# Editing a nanobody against a Bacillota MmcQ family protein

Target, an MmcQ family protein from Bacillota: MFYNEIFDKNIFNSKLAIAYGFSKVGDYYILQSDIDVENFNVIVKIGKYSFEVNVIELPFNEEYILFNVSDSKGKFVSKIRRNVNELIEDIVKNCFTSLDYRKILLDYVKEKYGTIPEEPWEDNNHATIKTTNTKKWYGIFMSIPYKTLGLDKSGKIDVLNVKLNQELIENLIDKKHFFPAYHMNKKYWISIVLDSDVDLNLVKSLIDKSFKLVEKVKD

Starting nanobody, numbered sequentially along its chain: QWQLVESGGGLVQAGGSLRLSCTASGFTLFVSALGWYRQTAGNEREWVALIFAFGITNYADSVKGRFTISRDNAKNTVYLQMNSLKPEDTAVYYCTAKRHSPRRPGEIYWGQGTPVTVSS

Every structure and binding effect described here was predicted by computation, and none was measured.

## 1. Ala53Glu

Ala53Glu, in CDR2, was predicted to bind worse than the starting nanobody, which served as the template. Ala53 had touched target Asn61 and hydrogen-bonded through its backbone to target Gln32. The mutant could not be placed reliably on the target, perhaps because a long, charged side chain fitted poorly where the backbone approached so closely.

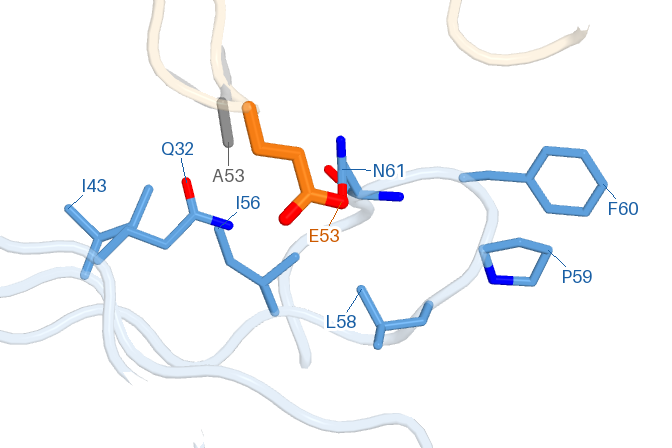
Ala53Glu is laid onto the template's pose near target Gln32, Ile56 and Asn61, with the old side chain gray, the new one orange and target residues blue. Here and below, any dashes link polar atoms that lie close in one sampled model; the text follows the consensus of the predictions, so the two can differ.

## 2. Val31Ile

Val31Ile, in CDR1, left predicted binding about the same and was not kept. Valine had only grazed target Gln32 and Asn41, and isoleucine found no steady partner. Elsewhere, binder Phe54 gained contact with target Gln32, while binder Ala53 and Ile56 parted from target Asn61 and Ile30, respectively. Extra hydrophobic bulk seemed to offer little at this edge.

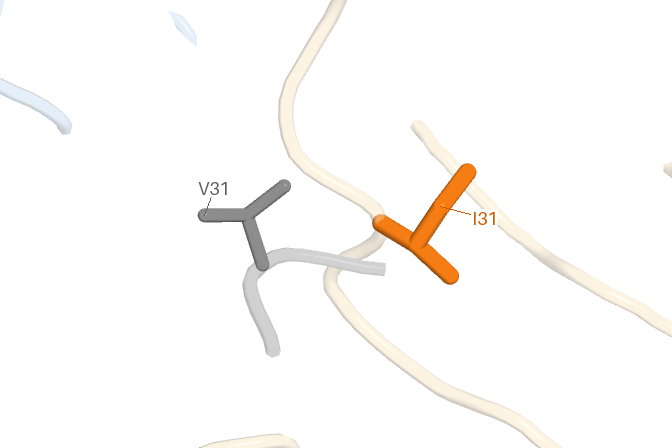
Val31Ile is shown with the old binder laid onto the new pose and no target residue near enough to draw.

## 3. His100Leu

The CDR3 edit His100Leu was predicted to impair binding. Histidine had nestled against target Tyr20, Leu31 and Ser33, hydrogen-bonding to Tyr20 and Ser33, while its backbone bonded to target Ser33 and Asp34. No dependable binding arrangement emerged for the mutant. Leucine offers hydrophobic bulk but no side-chain hydrogen bonds, which may explain the loss.

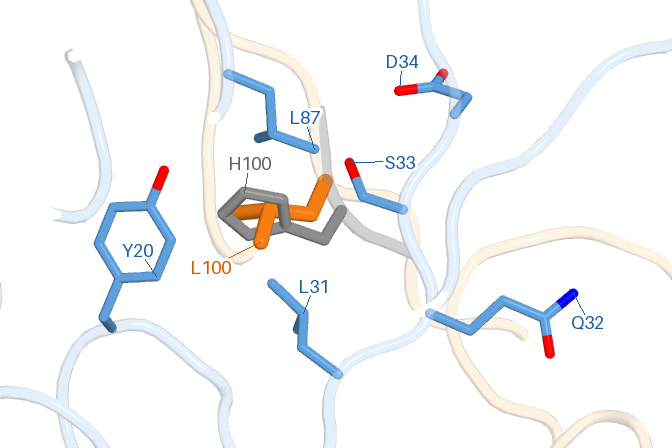
His100Leu is shown among target Tyr20, Leu31, Ser33 and Asp34.

## 4. Ile56Arg

By the score, Ile56Arg was inferior to the template. This CDR2 isoleucine had rested on Val25 and Ile30, a hydrophobic patch on the target's strands. The mutant's placement was uncertain, but a charged group that needs water or polar partners would plausibly suit that patch poorly.

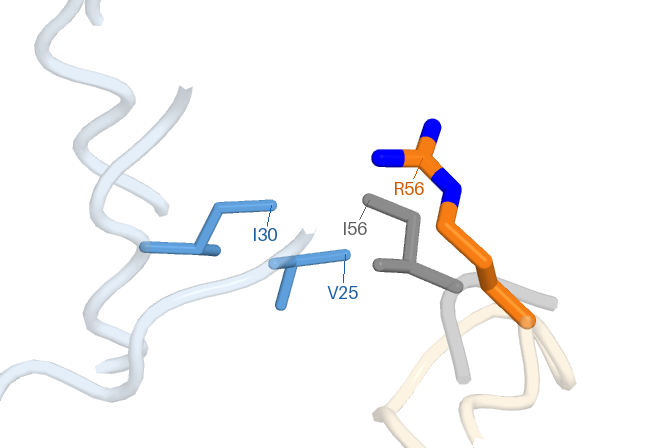
Ile56Arg appears beside target Val25 and Ile30.

## 5. Phe52Trp

Predicted binding diminished with Phe52Trp, also in CDR2. The phenyl ring had lain against target Ser23 and Ile30. The larger indole may have crowded this spot, although the modelled complex was too uncertain to show it.

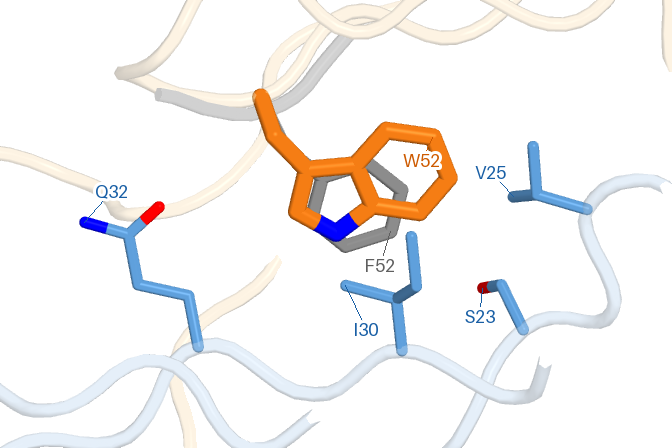
Phe52Trp is drawn with target Ser23, Val25, Ile30 and Gln32.

## 6. Asn58Trp

The Asn58Trp mutant was predicted to bind worse. In the template, this CDR2 asparagine touched target Val25 and hydrogen-bonded to the backbone of target Lys24. Tryptophan gave no trustworthy pose, possibly because its rings needed much more room than the compact amide.

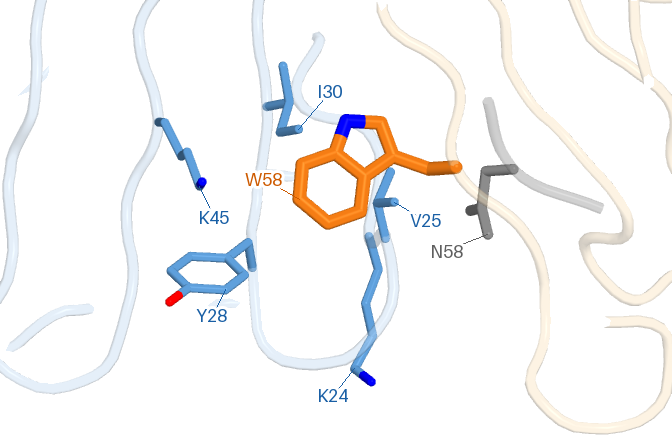
Asn58Trp is shown near target Lys24, Val25, Tyr28, Ile30 and Lys45.

## 7. Asn58His

Asn58His was likewise inferior by the score. The complex was again poorly defined, leaving the fate of the contacts with target Lys24 and Val25 unknown. Histidine is polar and smaller than tryptophan, so the result suggested that even a modest ring was a poor substitute for asparagine's shape.

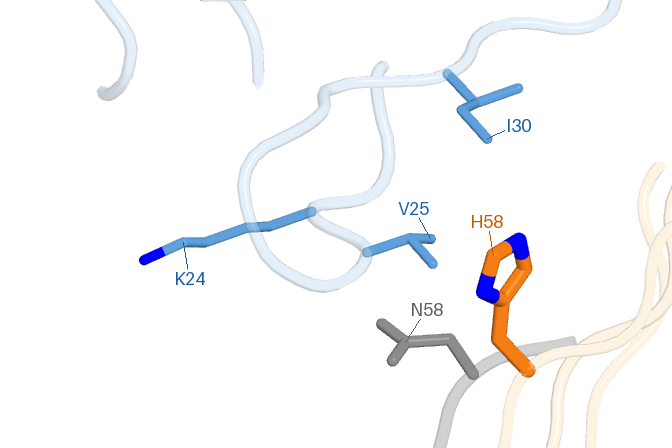
Asn58His appears with target Lys24, Val25 and Ile30.

## 8. His100Ser

His100Ser was predicted to diminish binding, so the starting nanobody remained the template. No reliable contacts could be read for the mutant. Serine can form hydrogen bonds, but it was probably too short to bridge target Tyr20 and Ser33 or cover Leu31. Together with His100Leu, this suggested that neither polarity nor bulk alone was enough.

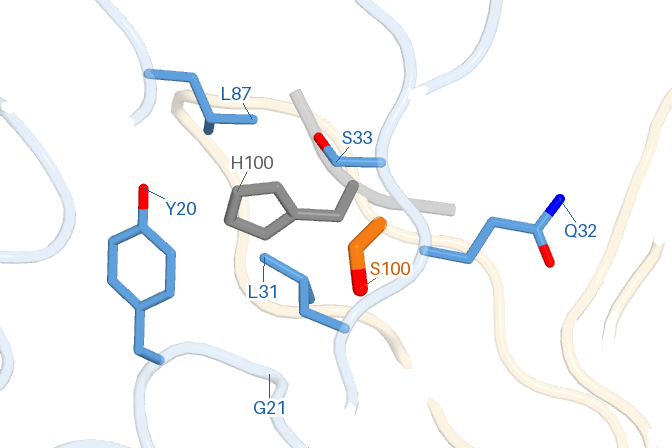
His100Ser is drawn near target Tyr20, Leu31 and Ser33.

## 9. Gly106Val

Gly106Val, in CDR3, was predicted to boost binding greatly, and the mutant became the template. Glycine had scarcely reached target Tyr20, whereas valine settled against both Tyr20 and Gly21, where a target helix gives way to a loop. Nearby, binder Ser101 gained a hydrogen bond to target Asp34. Binder Arg103 exchanged its salt bridge with target Asp36 for a hydrogen bond from its backbone to target Asp90.

Valine probably filled vacant space beside the aromatic ring. Because it allows far fewer backbone conformations than glycine, it may also have steadied CDR3.

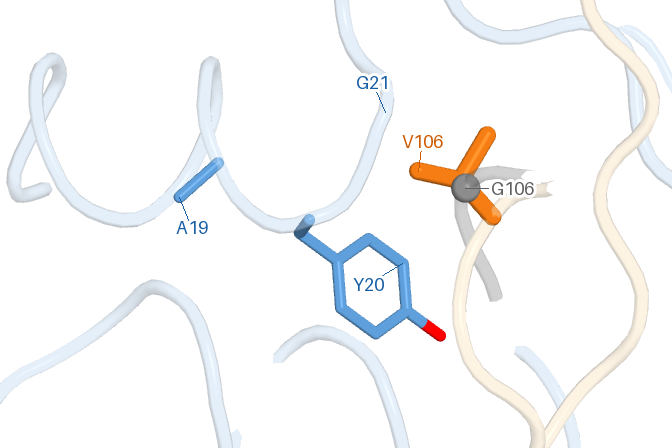
Gly106Val is shown beside target Ala19, Tyr20 and Gly21.

## 10. Asn58Asp

Asn58Asp was superior by the score to the new template and was carried forward. Aspartate stayed against target Val25 but lost the hydrogen bond to the backbone of target Lys24, so the contacts did not explain the gain. Unlike tryptophan and histidine, it preserved asparagine's size, and its negative charge may have suited the nearby lysine.

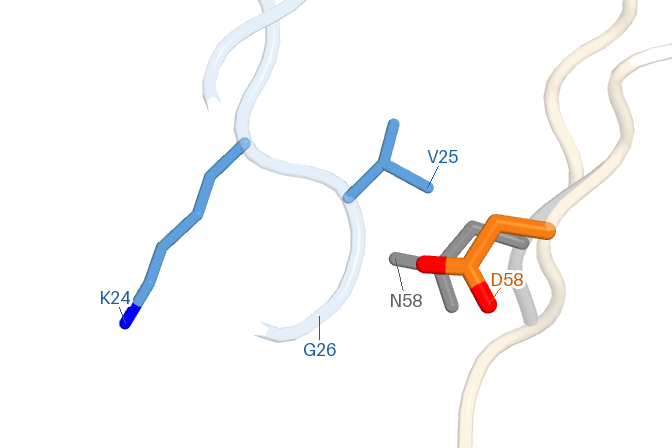
Asn58Asp appears next to target Lys24, Val25 and Gly26.

## 11. Val31Asn

Predicted binding improved with Val31Asn, which joined Asn58Asp + Gly106Val in the template. Both the old and new side chains only skimmed target Gln32, Asp34, Asn41 and Leu58, and binder Arg99 lost its packing against target Asp34. These contacts offered no clear cause. An amide may have been more comfortable than valine or isoleucine at this mostly polar rim.

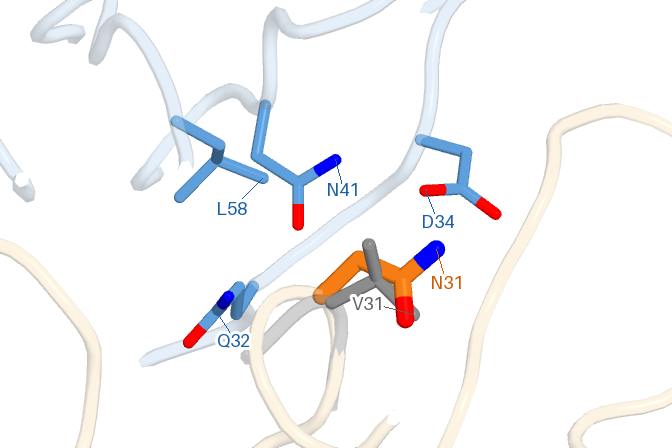
Val31Asn is drawn with target Gln32, Asp34, Asn41 and Leu58.

## 12. His100Tyr

His100Tyr was predicted to bind far worse than the template. Tyrosine still lay against target Tyr20, Leu31 and Ser33, and it kept the hydrogen bond to Tyr20 and the backbone pairing with Asp34. However, the side-chain and backbone hydrogen bonds to target Ser33 disappeared.

Although binder Ala53 regained contact with target Asn61, binder Lys98 lost a hydrogen bond to target Ser23, and binder Pro102 and Arg103 lost their hold on target Asp90. The longer ring apparently disturbed much of CDR3. Like leucine and serine, tyrosine seemed unable to match histidine's combination of size and bonding geometry.

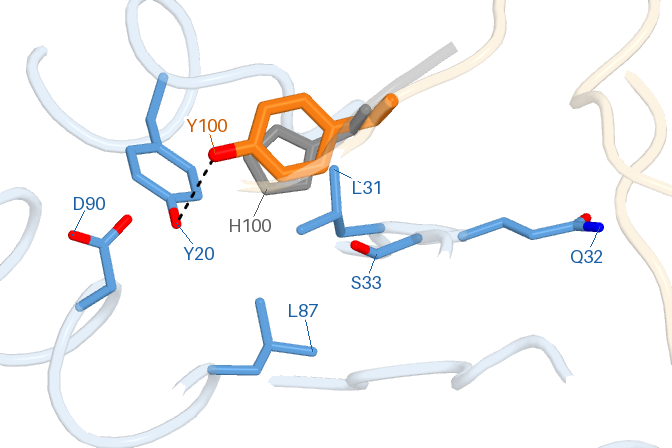
His100Tyr is shown among target Tyr20, Leu31, Ser33 and Asp90.

## 13. Phe52Leu

Phe52Leu was predicted to impair binding and was set aside. In this template, phenylalanine spanned target Val25 and Ile30, but leucine reached only Ile30. Binder Leu50, Phe54 and Ile56 picked up contacts with target Ser23, Ile43 and Val25, respectively. Meanwhile, binder Phe54 left target Asn54, and binder Asn73 and Ser101 lost their hydrogen bonds to the target's Pro59 backbone and Asp34. With tryptophan also disfavored, the site appeared to prefer a flat ring of phenylalanine's size.

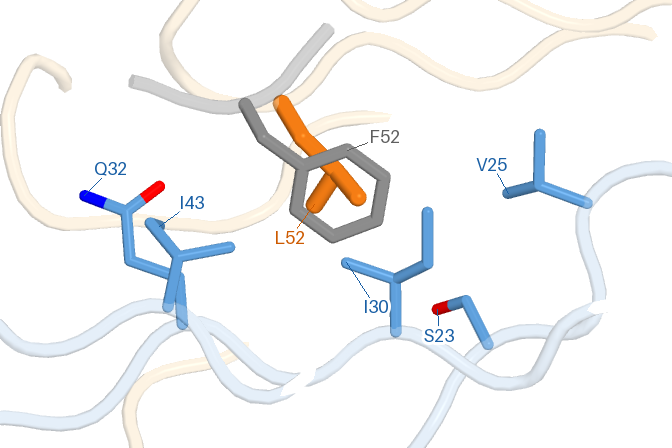
Phe52Leu appears near target Ser23, Val25 and Ile30.

## 14. Pro102Ser

The CDR3 mutant Pro102Ser was inferior by the score. Proline had leaned on Leu87 and Asp90 in a target helix, and serine retained only Asp90. The hydrogen bonds from binder Ser101 to target Asp34 and from the binder's Arg103 backbone to target Asp90 vanished, while Arg103 returned to its salt bridge with target Asp36. Proline likely supplied both a hydrophobic surface for the leucine and rigidity that aligned its neighbors.

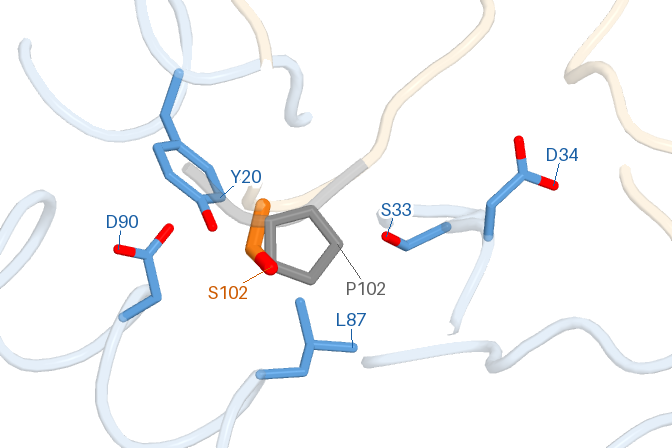
Pro102Ser is drawn with target Asp34, Leu87 and Asp90.

## 15. Arg103His

Arg103His, in CDR3, made essentially no difference to predicted binding, and the template stood. Histidine kept the backbone hydrogen bond to target Asp90 and added packing and hydrogen bonds with target Glu86 and Asp90, while binder Ser101 lost its bond to target Asp34. That loss, or the cost of stripping water from the acidic groups, may have offset the new contacts.

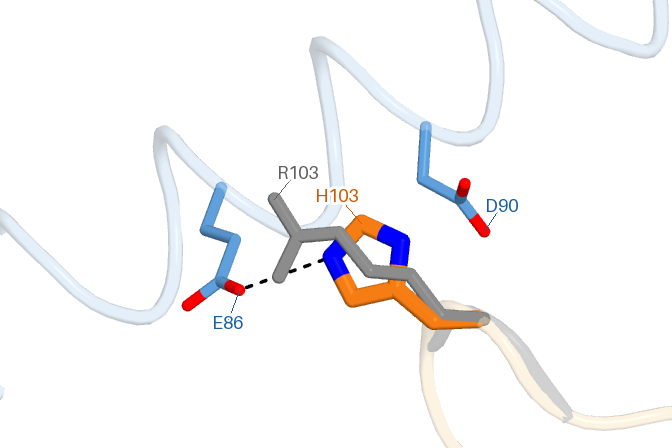
Arg103His is shown beside target Glu86 and Asp90.

## The final design and the target's preferences

The best design carried Val31Asn + Asn58Asp + Gly106Val. It was predicted to bind far better than the starting nanobody, and its interface was modelled with confidence.

Final sequence: QWQLVESGGGLVQAGGSLRLSCTASGFTLFNSALGWYRQTAGNEREWVALIFAFGITDYADSVKGRFTISRDNAKNTVYLQMNSLKPEDTAVYYCTAKRHSPRRPVEIYWGQGTPVTVSS

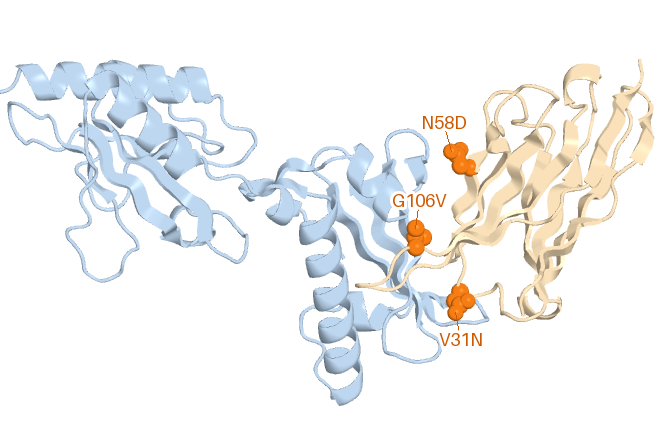
The whole final complex shows the target in pale blue and the binder in pale orange, with the side chains of Val31Asn + Asn58Asp + Gly106Val as orange spheres.

In CDR3, the predictions favored histidine at 100 to bridge target Tyr20 and Ser33, proline at 102 against target Leu87 and Asp90, and a compact hydrophobic valine at 106 against target Tyr20 and Gly21. In CDR2, they favored phenylalanine at 52 and isoleucine at 56 around target Val25 and Ile30, a small alanine at 53 near target Gln32, and a short, acidic aspartate at 58. At the CDR1 rim, polar asparagine was preferred at 31. Binder Phe30, Phe54, Asn73, Lys98, Arg99 and Ser101 also met the target but were never varied.

The predictions argued against replacing binder His100 or Pro102, resizing Phe52, placing long charged side chains at 53 or 56, and putting rings at 58. They gave no net reward for extra hydrophobic bulk at 31 or for histidine's added contacts at 103.